The target is a helix-turn-helix type 11 domain-containing protein from Gammaproteobacteria.

Target sequence: MNISSDAKKKFDIIHVLSRTKKPTLQYISNETGIPESTLKRQIANLRNEYGMSISFVRDDDAEGKGRLGFYILHDWGIIDRTEFMQHYLKIDGYIR

Starting nanobody, numbered sequentially along the chain rather than by an antibody scheme: QVQLVESGGGLVQPGGSLRLSCAASGFTLSDYGISWVRQAPGEGFEWVSSIFPDGLVVDGDSAKGRFTTSRDDAKNTLYLQMSNLQPEDTGVYYCATTQLIRGRPGYGSWGQGTQVTVSS

Modelled complex:
């Protein structure tokens, strides 16, 4: 199935948020290959376009810098989590 | 150091049951998505099921109605309860962390696998 590059970025971000407890922006960037500035934009778009509730929780134990923290996906908005993950993981089963 | 160790495989007759275990060390299983995958002789890997940090389980076609995935957080151990096993279920079963590799779905850390053989 051929999807746009923009849609793929959104789906990869959702996947990482769904299967990782307390992922940092850097972790998401490393997993998806998406630069951090683009990730922030895409996460904003997930909120605005898909109705997703995604929080950023700062970790002020270290110096209080904005990159020290993690994301939580609370509400999937218009996306059904079970159906999304089943389709996403089935694609994985055709790779080697 | 991160380590996953599968166990519980063996030889069973068709229609039989097995419970596979995947013990994790060096990391907390419930922080990550973990998958069961299997490989039949001479074939590629097949996704069997996955469990996510909040406990959601999603099953592949081969697992629906026959296999149950669960996690014991106190033991840091993943289980696959298999029932009504058939010869087509024969293969090496692995547990693996579910990841992306530069935006490509894949598996990160792997165990050594445990052999399941279903034959008369």
């Amino acid at each position: 199935m051929n999807i746009s590059s923009d849609a793929k970025k959104k789906f990869d971000i959702i996947h990482v948020l769904s299967r990782t407890k307390k992922p940092t922006l850097q972790y998401i960037s490393n997993e998806t290959g998406i630069p951090e500035s683009t990730l922030k934009r895409q996460i904003a778009n997930l909120r605005n376009e898909y109705g997703m509730s995604i929080s950023f929780v700062r970790d002020d134990d270290a110096e209080g810098k904005g990159r020290l923290g993690f994301y939580i996906l609370h509400d999937w908005g218009i996306i059904d989590r079970t159906e999304f993950m089943q389709h996403y993981l089935k694609i994985d089963g055709y790779i080697r | 150091q991160v380590q996953l160790v599968e166990s519980g495989g063996g030889l069973v007759q068709p229609g039989g049951s097995l419970r596979l275990s995947c013990a994790a060390s060096g990391f907390t299983l419930s922080d990550y998505g973990i998958s069961w995958v299997r490989q039949a002789p001479g074939e590629g890997f097949e996704w069997v099921s996955s469990i996510f940090p909040d406990g959601l389980v999603v099953d592949g076609d081969s697992a629906k109605g026959r296999f149950t995935t669960s996690r014991d957080d106190a033991k840091n151990t993943l289980y696959l309860q298999m029932s009504n096993l058939q010869p087509e279920d024969t293969g090496v079963y692995y547990c693996a962390t579910t990841q992306l590799i530069r935006g490509r779905p894949g598996y990160g850390s792997w165990g050594q696998g445990t052999q399941v053989t279903v034959s008369s």

Every structure and binding outcome here comes from computation, not from experiment.

## Trial 1: Tyr32

What does Y32W do in the binder's CDR1? The prediction is essentially unchanged, so the starting nanobody remains the working design. Tyr32 only grazes the target's Arg19 and Tyr27, whereas the larger tryptophan rests against Tyr27. That firmer aromatic contact brings no clear benefit.

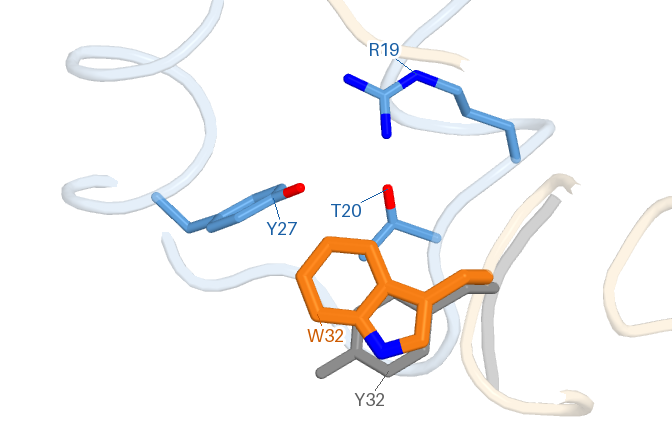
Y32W is shown near target Arg19, Thr20 and Tyr27, with the old side chain gray, the new one orange and the target's residues blue. The close-ups each come from a single predicted structure, whose polar contacts are dashed; only those that persist from model to model count as bonds in the text.

## Trial 2: Tyr32, Pro53 and Leu100

What if Y32W is joined by P53E in CDR2 and L100Y in CDR3? The variant comes out far behind in the prediction and is dropped. Binder Pro53 normally lies against target Arg19, Thr20 and Lys21, while Leu100 nestles among Asp12, His15, Glu31, Thr32 and Tyr88. The variant cannot be placed reliably on the target, so its contacts are unknown and no single mutation can be blamed.

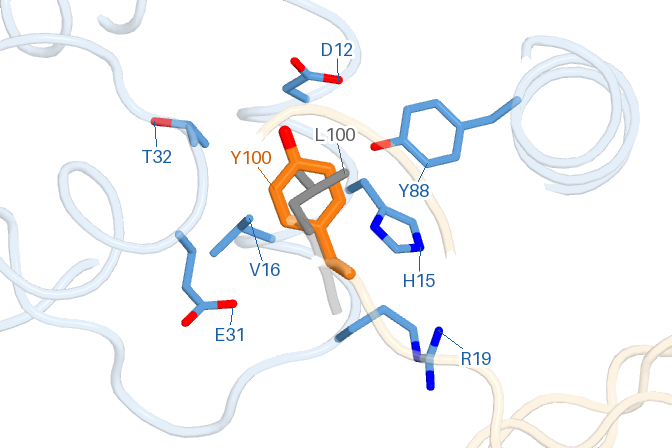
L100Y is shown with target Asp12, His15, Val16, Arg19, Glu31, Thr32 and Tyr88.

## Trial 3: Pro53, Thr98 and Tyr107

How do P53A, T98H and Y107D fare together? They make a much poorer predicted binder, and none is kept. The mutations shrink the binder's contact residue at 53, replace a CDR3 threonine that hydrogen-bonds to target Arg19 through the backbone, and add charge at 107, which has no consistent partner. With no trustworthy model of the complex, their effects cannot be separated.

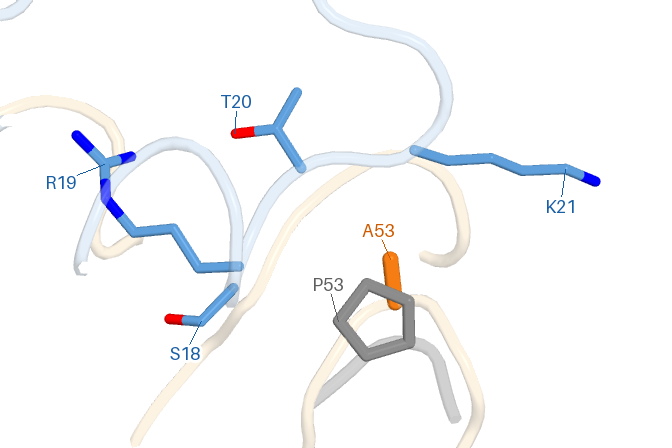
P53A is shown beside target Ser18, Arg19, Thr20 and Lys21.

## Trial 4: Thr98

What happens with T98M alone? It comes out far ahead in the prediction and enters the working design. In place of the backbone hydrogen bond to target Arg19, methionine makes close contact with both Arg19 and Leu89. Its long, flexible, nonpolar side chain probably reaches surface that the short threonine cannot.

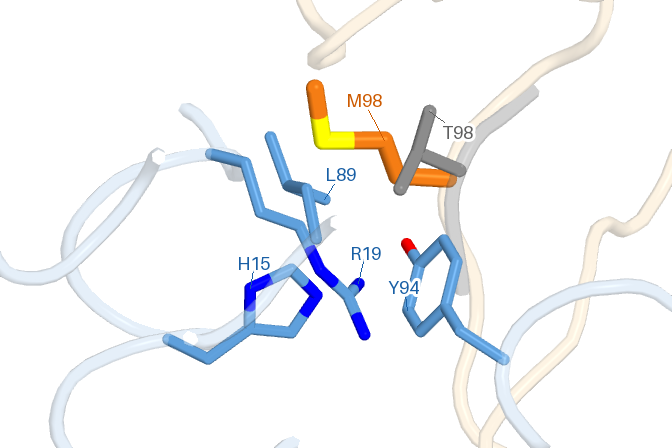
T98M is shown among target His15, Arg19, Leu89 and Tyr94.

## Trial 5: Gln99

What is the effect of Q99G in CDR3? The two designs are about level in the prediction, and Gln99 stays. Glutamine only lightly touches the target at this stage, and glycine merely brushes His15, Arg19 and Glu31. The hydrogen bond to Glu31 that Gln99 can make is absent, as are backbone bonds to Glu31 from binder Leu100 and Arg102. Binder Pro105 meets target Tyr88, which may offset the losses.

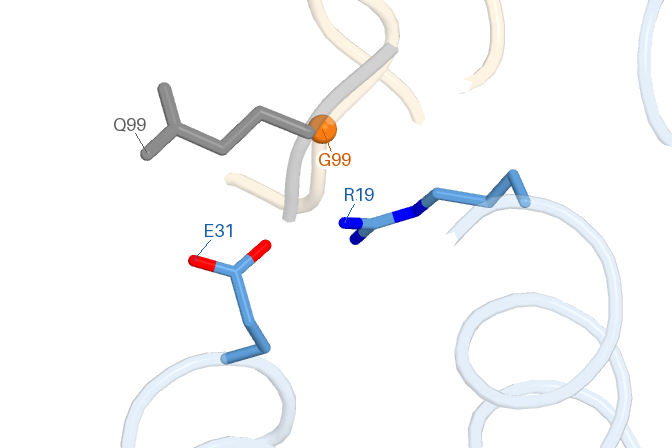
Q99G is shown near target Arg19 and Glu31.

## Trial 6: Leu56

How does L56F in CDR2 compare? It gives a better predicted binder and is carried forward. Both leucine and phenylalanine lie against target Arg81, so the partner is the same. A flat aromatic ring can stack on arginine's charged guanidinium group, a plausible reason for its advantage.

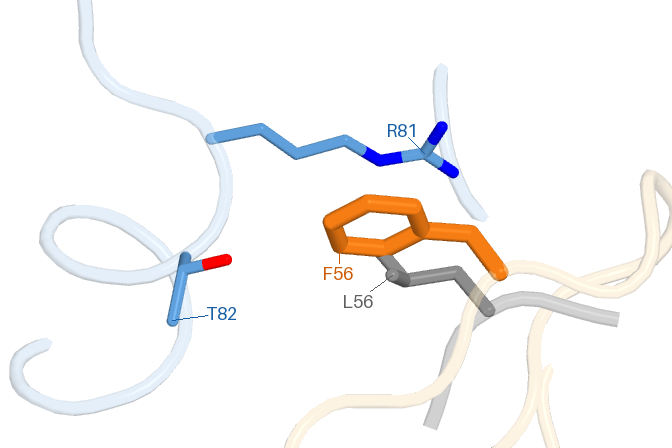
L56F is shown beside target Arg81 and Thr82.

## Trial 7: Asp54, Phe56 and Gly106

What comes of combining D54T, F56K and G106A? The combination falls far behind in the prediction and is set aside. Binder Asp54 has been forming a salt bridge with target Arg81, Phe56 resting on the same arginine, and Gly106 skimming Ile95. Removing an acid and adding a lysine beside Arg81 could be electrostatically costly, but the variant has no dependable placement, and no mutation is isolated.

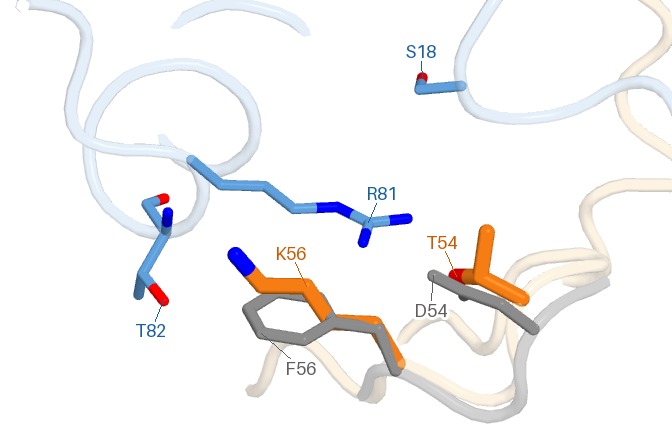
F56K and D54T are shown near target Ser18, Arg81 and Thr82, with the variant laid onto the earlier design's pose.

## Trial 8: Leu100

What does L100V do by itself? The result is a poorer predicted binder, so leucine stays. Leu100 fits against target Asp12, His15, Val16, Glu31 and Thr32, with a backbone hydrogen bond to Glu31. Valine makes only glancing contacts and loses that bond. With the loop as it stands, the shorter side chain seems unable to fill the site.

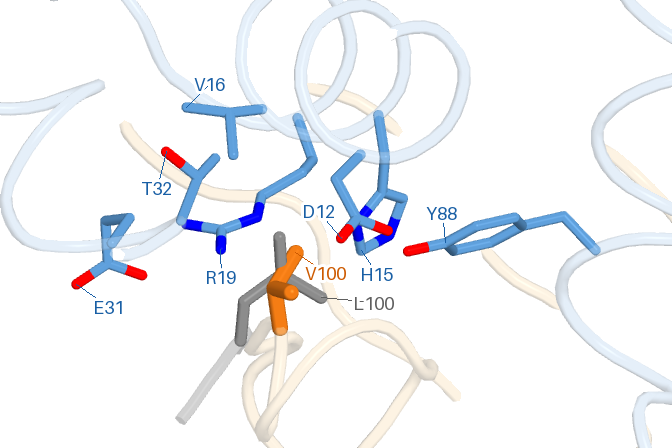
L100V is shown with target Asp12, His15, Val16, Arg19, Glu31, Thr32 and Tyr88.

## Trial 9: Pro105

Where does P105A, further along CDR3, leave the design? It ends up behind in the prediction and is not kept. Alanine retains proline's contact with target Tyr88 and adds Asp92. Binder Tyr107 shifts from target Tyr94 to Ile95, Trp110 bonds to the backbone of target Arg96, and Trp47 loses target Lys90. These mixed changes do not clearly explain the decline.

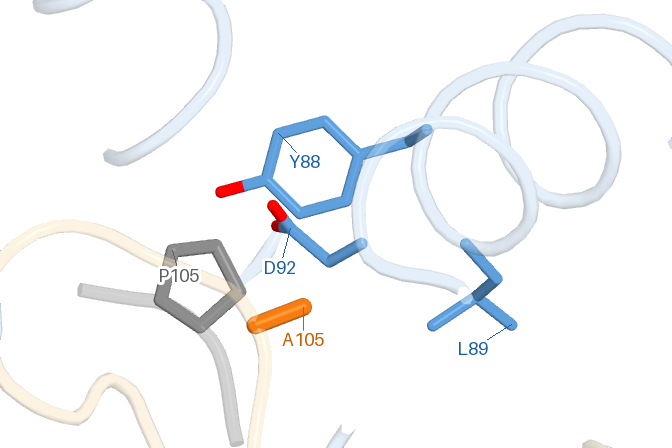
P105A is shown near target Tyr88, Leu89 and Asp92.

## Trial 10: Phe56

How does F56V fare? Valine makes a poorer predicted binder, and Phe56 remains. Either residue touches target Arg81, but the small, branched valine offers less surface and no ring, which fits the idea that this arginine favors an aromatic partner.

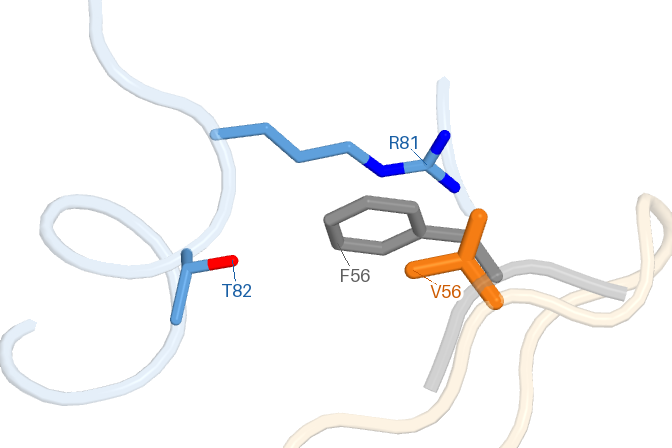
F56V is shown beside target Arg81 and Thr82.

## Trial 11: Gln99, Leu100 and Pro105

What happens when Q99G, L100V and P105G arrive together? The trio comes out ahead in the prediction, and all three join the working design. Where binder Gln99 was skimming target Arg19 and Glu31, Gly99 makes backbone hydrogen bonds to His15 and Tyr94. Val100 keeps only Asp12 of leucine's partners, and Gly105 leaves Tyr88 to brush Gly93 and Tyr94. Binder Val37, in the framework, gains target Ile95, and Met98 exchanges its close contact with Arg19 for a backbone bond.

Alone, Q99G is neutral and L100V unfavorable, while P105G is untested, so the credit belongs to the combination. The glycines may let CDR3 settle into a different shape that no longer needs leucine's reach.

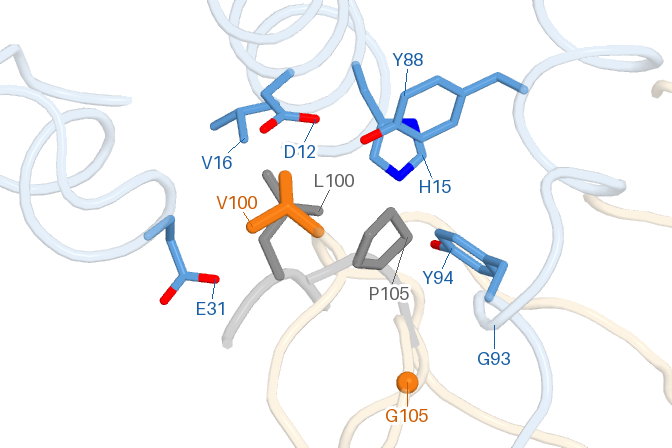
L100V and P105G are shown with target Asp12, His15, Val16, Glu31, Tyr88, Gly93 and Tyr94.

## Trial 12: Pro53

What does P53I change? The variant is a far poorer predicted binder and is discarded. Isoleucine touches the same target residues as proline: Arg19, Thr20 and Lys21. Despite some gains elsewhere, however, binder Phe52 loses target Arg19, Trp47 loses Lys90 and Val37 loses Ile95. Proline's rigid ring may hold CDR2 in a shape that seats the wider interface.

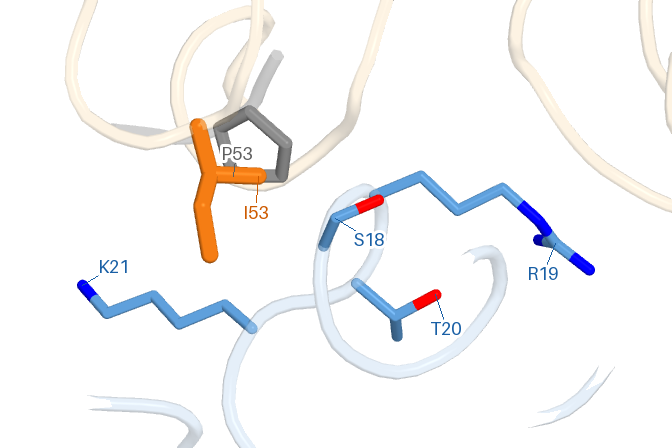
P53I is shown beside target Ser18, Arg19, Thr20 and Lys21.

## Trial 13: Phe56

What if F56L restores the original leucine, now alongside the altered CDR3? It lands far behind in the prediction, so phenylalanine is retained. Leucine still meets target Arg81, but contacts rearrange elsewhere, with binder Val37 losing target Ile95 and Met98 losing its backbone bond to Arg19. The preference for a ring at 56 holds with either version of CDR3.

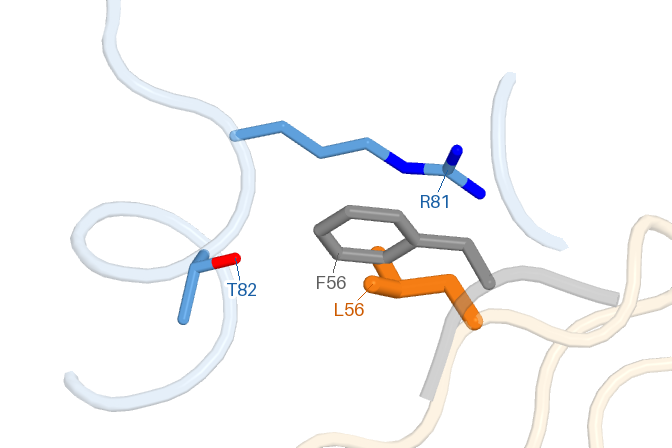
F56L is shown next to target Arg81 and Thr82.

## Trial 14: Gly99

What follows from G99L? The design becomes a poorer predicted binder, and Gly99 stays. Leucine keeps the backbone hydrogen bond to target Tyr94 but not the one to His15, and binder Arg102 loses its bond to the backbone of target Asn30. In this version of the loop, a side chain at 99 may hinder the backbone's close approach.

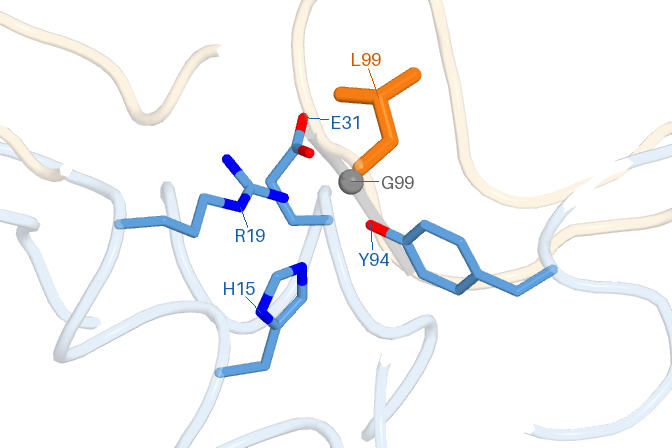
G99L is shown among target His15, Arg19, Glu31 and Tyr94.

## Trial 15: Met98

How does M98I compare? It comes out far behind in the prediction and is rejected. Met98 lies against target His15 and Leu89 and has a backbone bond to Arg19, whereas isoleucine contacts Tyr94 instead. Binder Gly99 also loses target His15, and Val100 loses Asp12. Isoleucine, like the original threonine, branches next to the backbone, suggesting that the site needs methionine's slender reach as well as its nonpolar character.

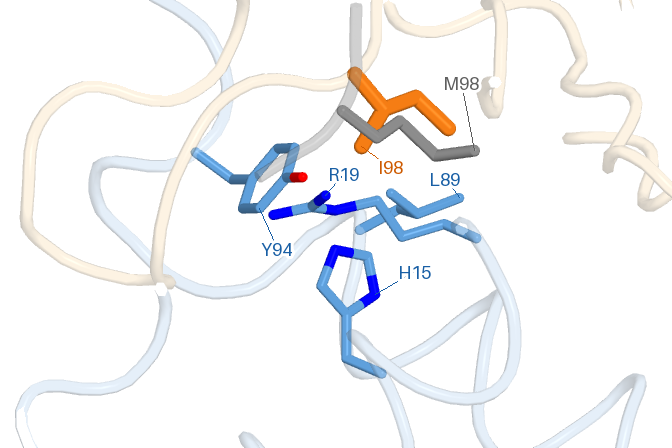
M98I is shown among target His15, Arg19, Leu89 and Tyr94.

## Trial 16: Tyr32

What does an acid do in CDR1, with Y32D? The prediction hardly moves, and the working design keeps tyrosine. Binder Tyr32 now rests on target Thr20. Aspartate preserves that contact while adding a salt bridge to Arg19 and hydrogen bonds to Thr20 and Tyr27. Losses elsewhere, including binder Asp31's close contact with target Lys21, may cancel the gain, as may the cost of stripping water from a charged group.

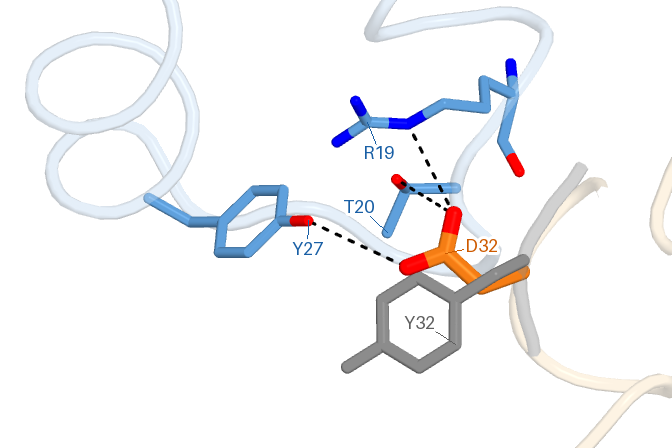
Y32D is shown near target Arg19, Thr20 and Tyr27.

## Trial 17: Asp54

What is the result of D54W in CDR2? It yields a much poorer predicted binder and is not adopted. The salt bridge from binder Asp54 to target Arg81 disappears, and tryptophan leans on Lys21 instead. The charge pair appears to be worth more than the added bulk.

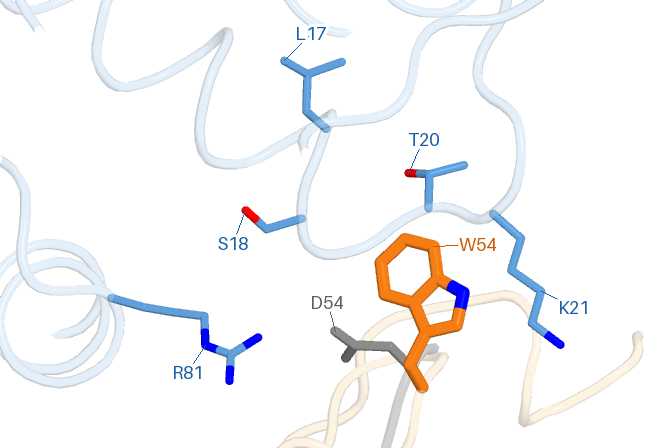
D54W is shown with target Leu17, Ser18, Thr20, Lys21 and Arg81.

## Trial 18: Gly106

How does G106L affect CDR3? It trails the working design in the prediction, so glycine remains. Binder Gly106 shares a backbone-to-backbone hydrogen bond with target Tyr94, while leucine finds no lasting partner. Binder Gly99 and Ile101 lose Tyr94 too, which suggests that the side chain disturbs the loop's fit around that residue.

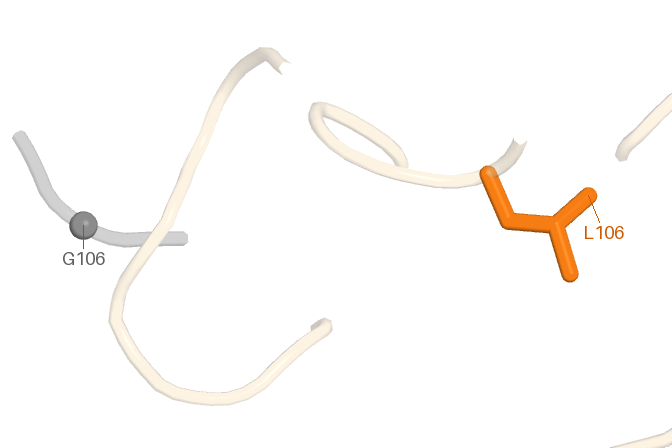
G106L is shown with the old binder laid onto the new pose and no target residue close enough to be drawn.

## Trial 19: Pro53, Asp59 and Val100

What do P53L, D59E and V100T do as a set? They come out far behind in the prediction, and none is carried forward. Binder Leu53 keeps proline's partners, but Glu59 lacks Asp59's backbone bond to target Gln86, and Thr100 gives up valine's contact with Asp12. Binder Phe52, Trp47 and Val37 lose the same contacts as with P53I. This hints at a role for position 53, though the trial cannot apportion the blame.

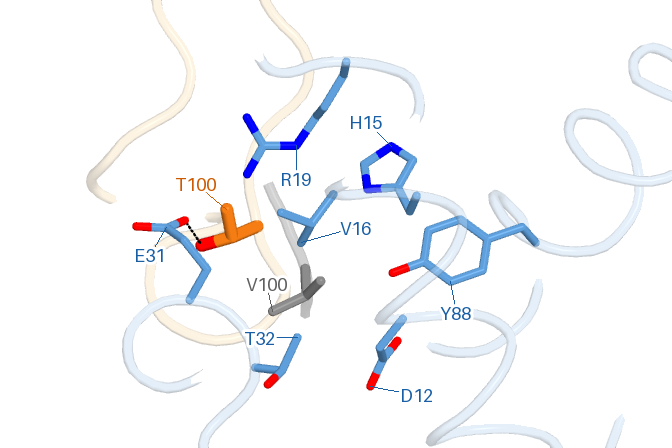
V100T is shown with target Asp12, His15, Val16, Arg19, Glu31, Thr32 and Tyr88.

## What the predictions favor

The best design is the one from trial 11, carrying L56F, T98M, Q99G, L100V and P105G. It is a far better predicted binder than the starting nanobody, and its interface is modelled with confidence.

Final sequence: QVQLVESGGGLVQPGGSLRLSCAASGFTLSDYGISWVRQAPGEGFEWVSSIFPDGFVVDGDSAKGRFTTSRDDAKNTLYLQMSNLQPEDTGVYYCATMGVIRGRGGYGSWGQGTQVTVSS

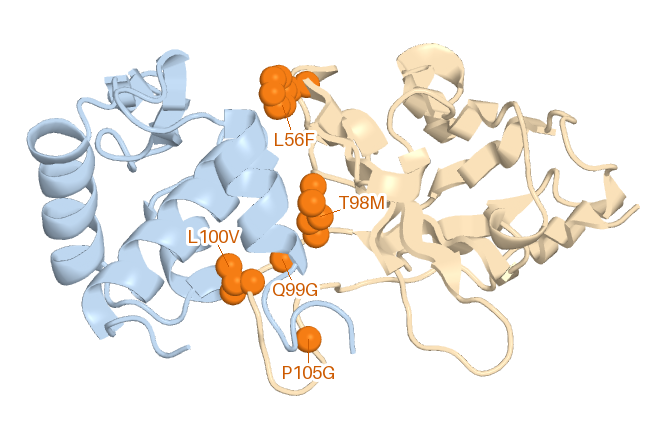
The final complex is shown with the target pale blue, the binder pale orange and the side chains that differ from the start as orange spheres.

In CDR2, the predictions favor an acid at binder position 54 and an aromatic ring at 56, both facing target Arg81, along with proline at 53 against target Arg19, Thr20 and Lys21. In CDR3, they favor a long, unbranched, nonpolar side chain at 98, reaching target His15 and Leu89. Glycines at binder positions 99 and 106 suit the backbone bonds to target His15 and Tyr94. Valine at 100 is favored only in company with Gly99 and Gly105, so these are best treated as a set.

The binder's framework also contributes in the model, with Val37, Phe45 and Trp110 around target Ile95, Trp47 against Leu89, and Asp61 paired with Lys90, although none of these positions is varied. Binder position 32 accepts tyrosine, tryptophan or aspartate with little predicted difference.

The predictions argue against aliphatic side chains at binder position 56, branching near the backbone at 98, leucine at 99 or 106, and trading Pro53 or Asp54 for a larger hydrophobic residue. On this target, a new local contact helps little if the loops lose their fit elsewhere.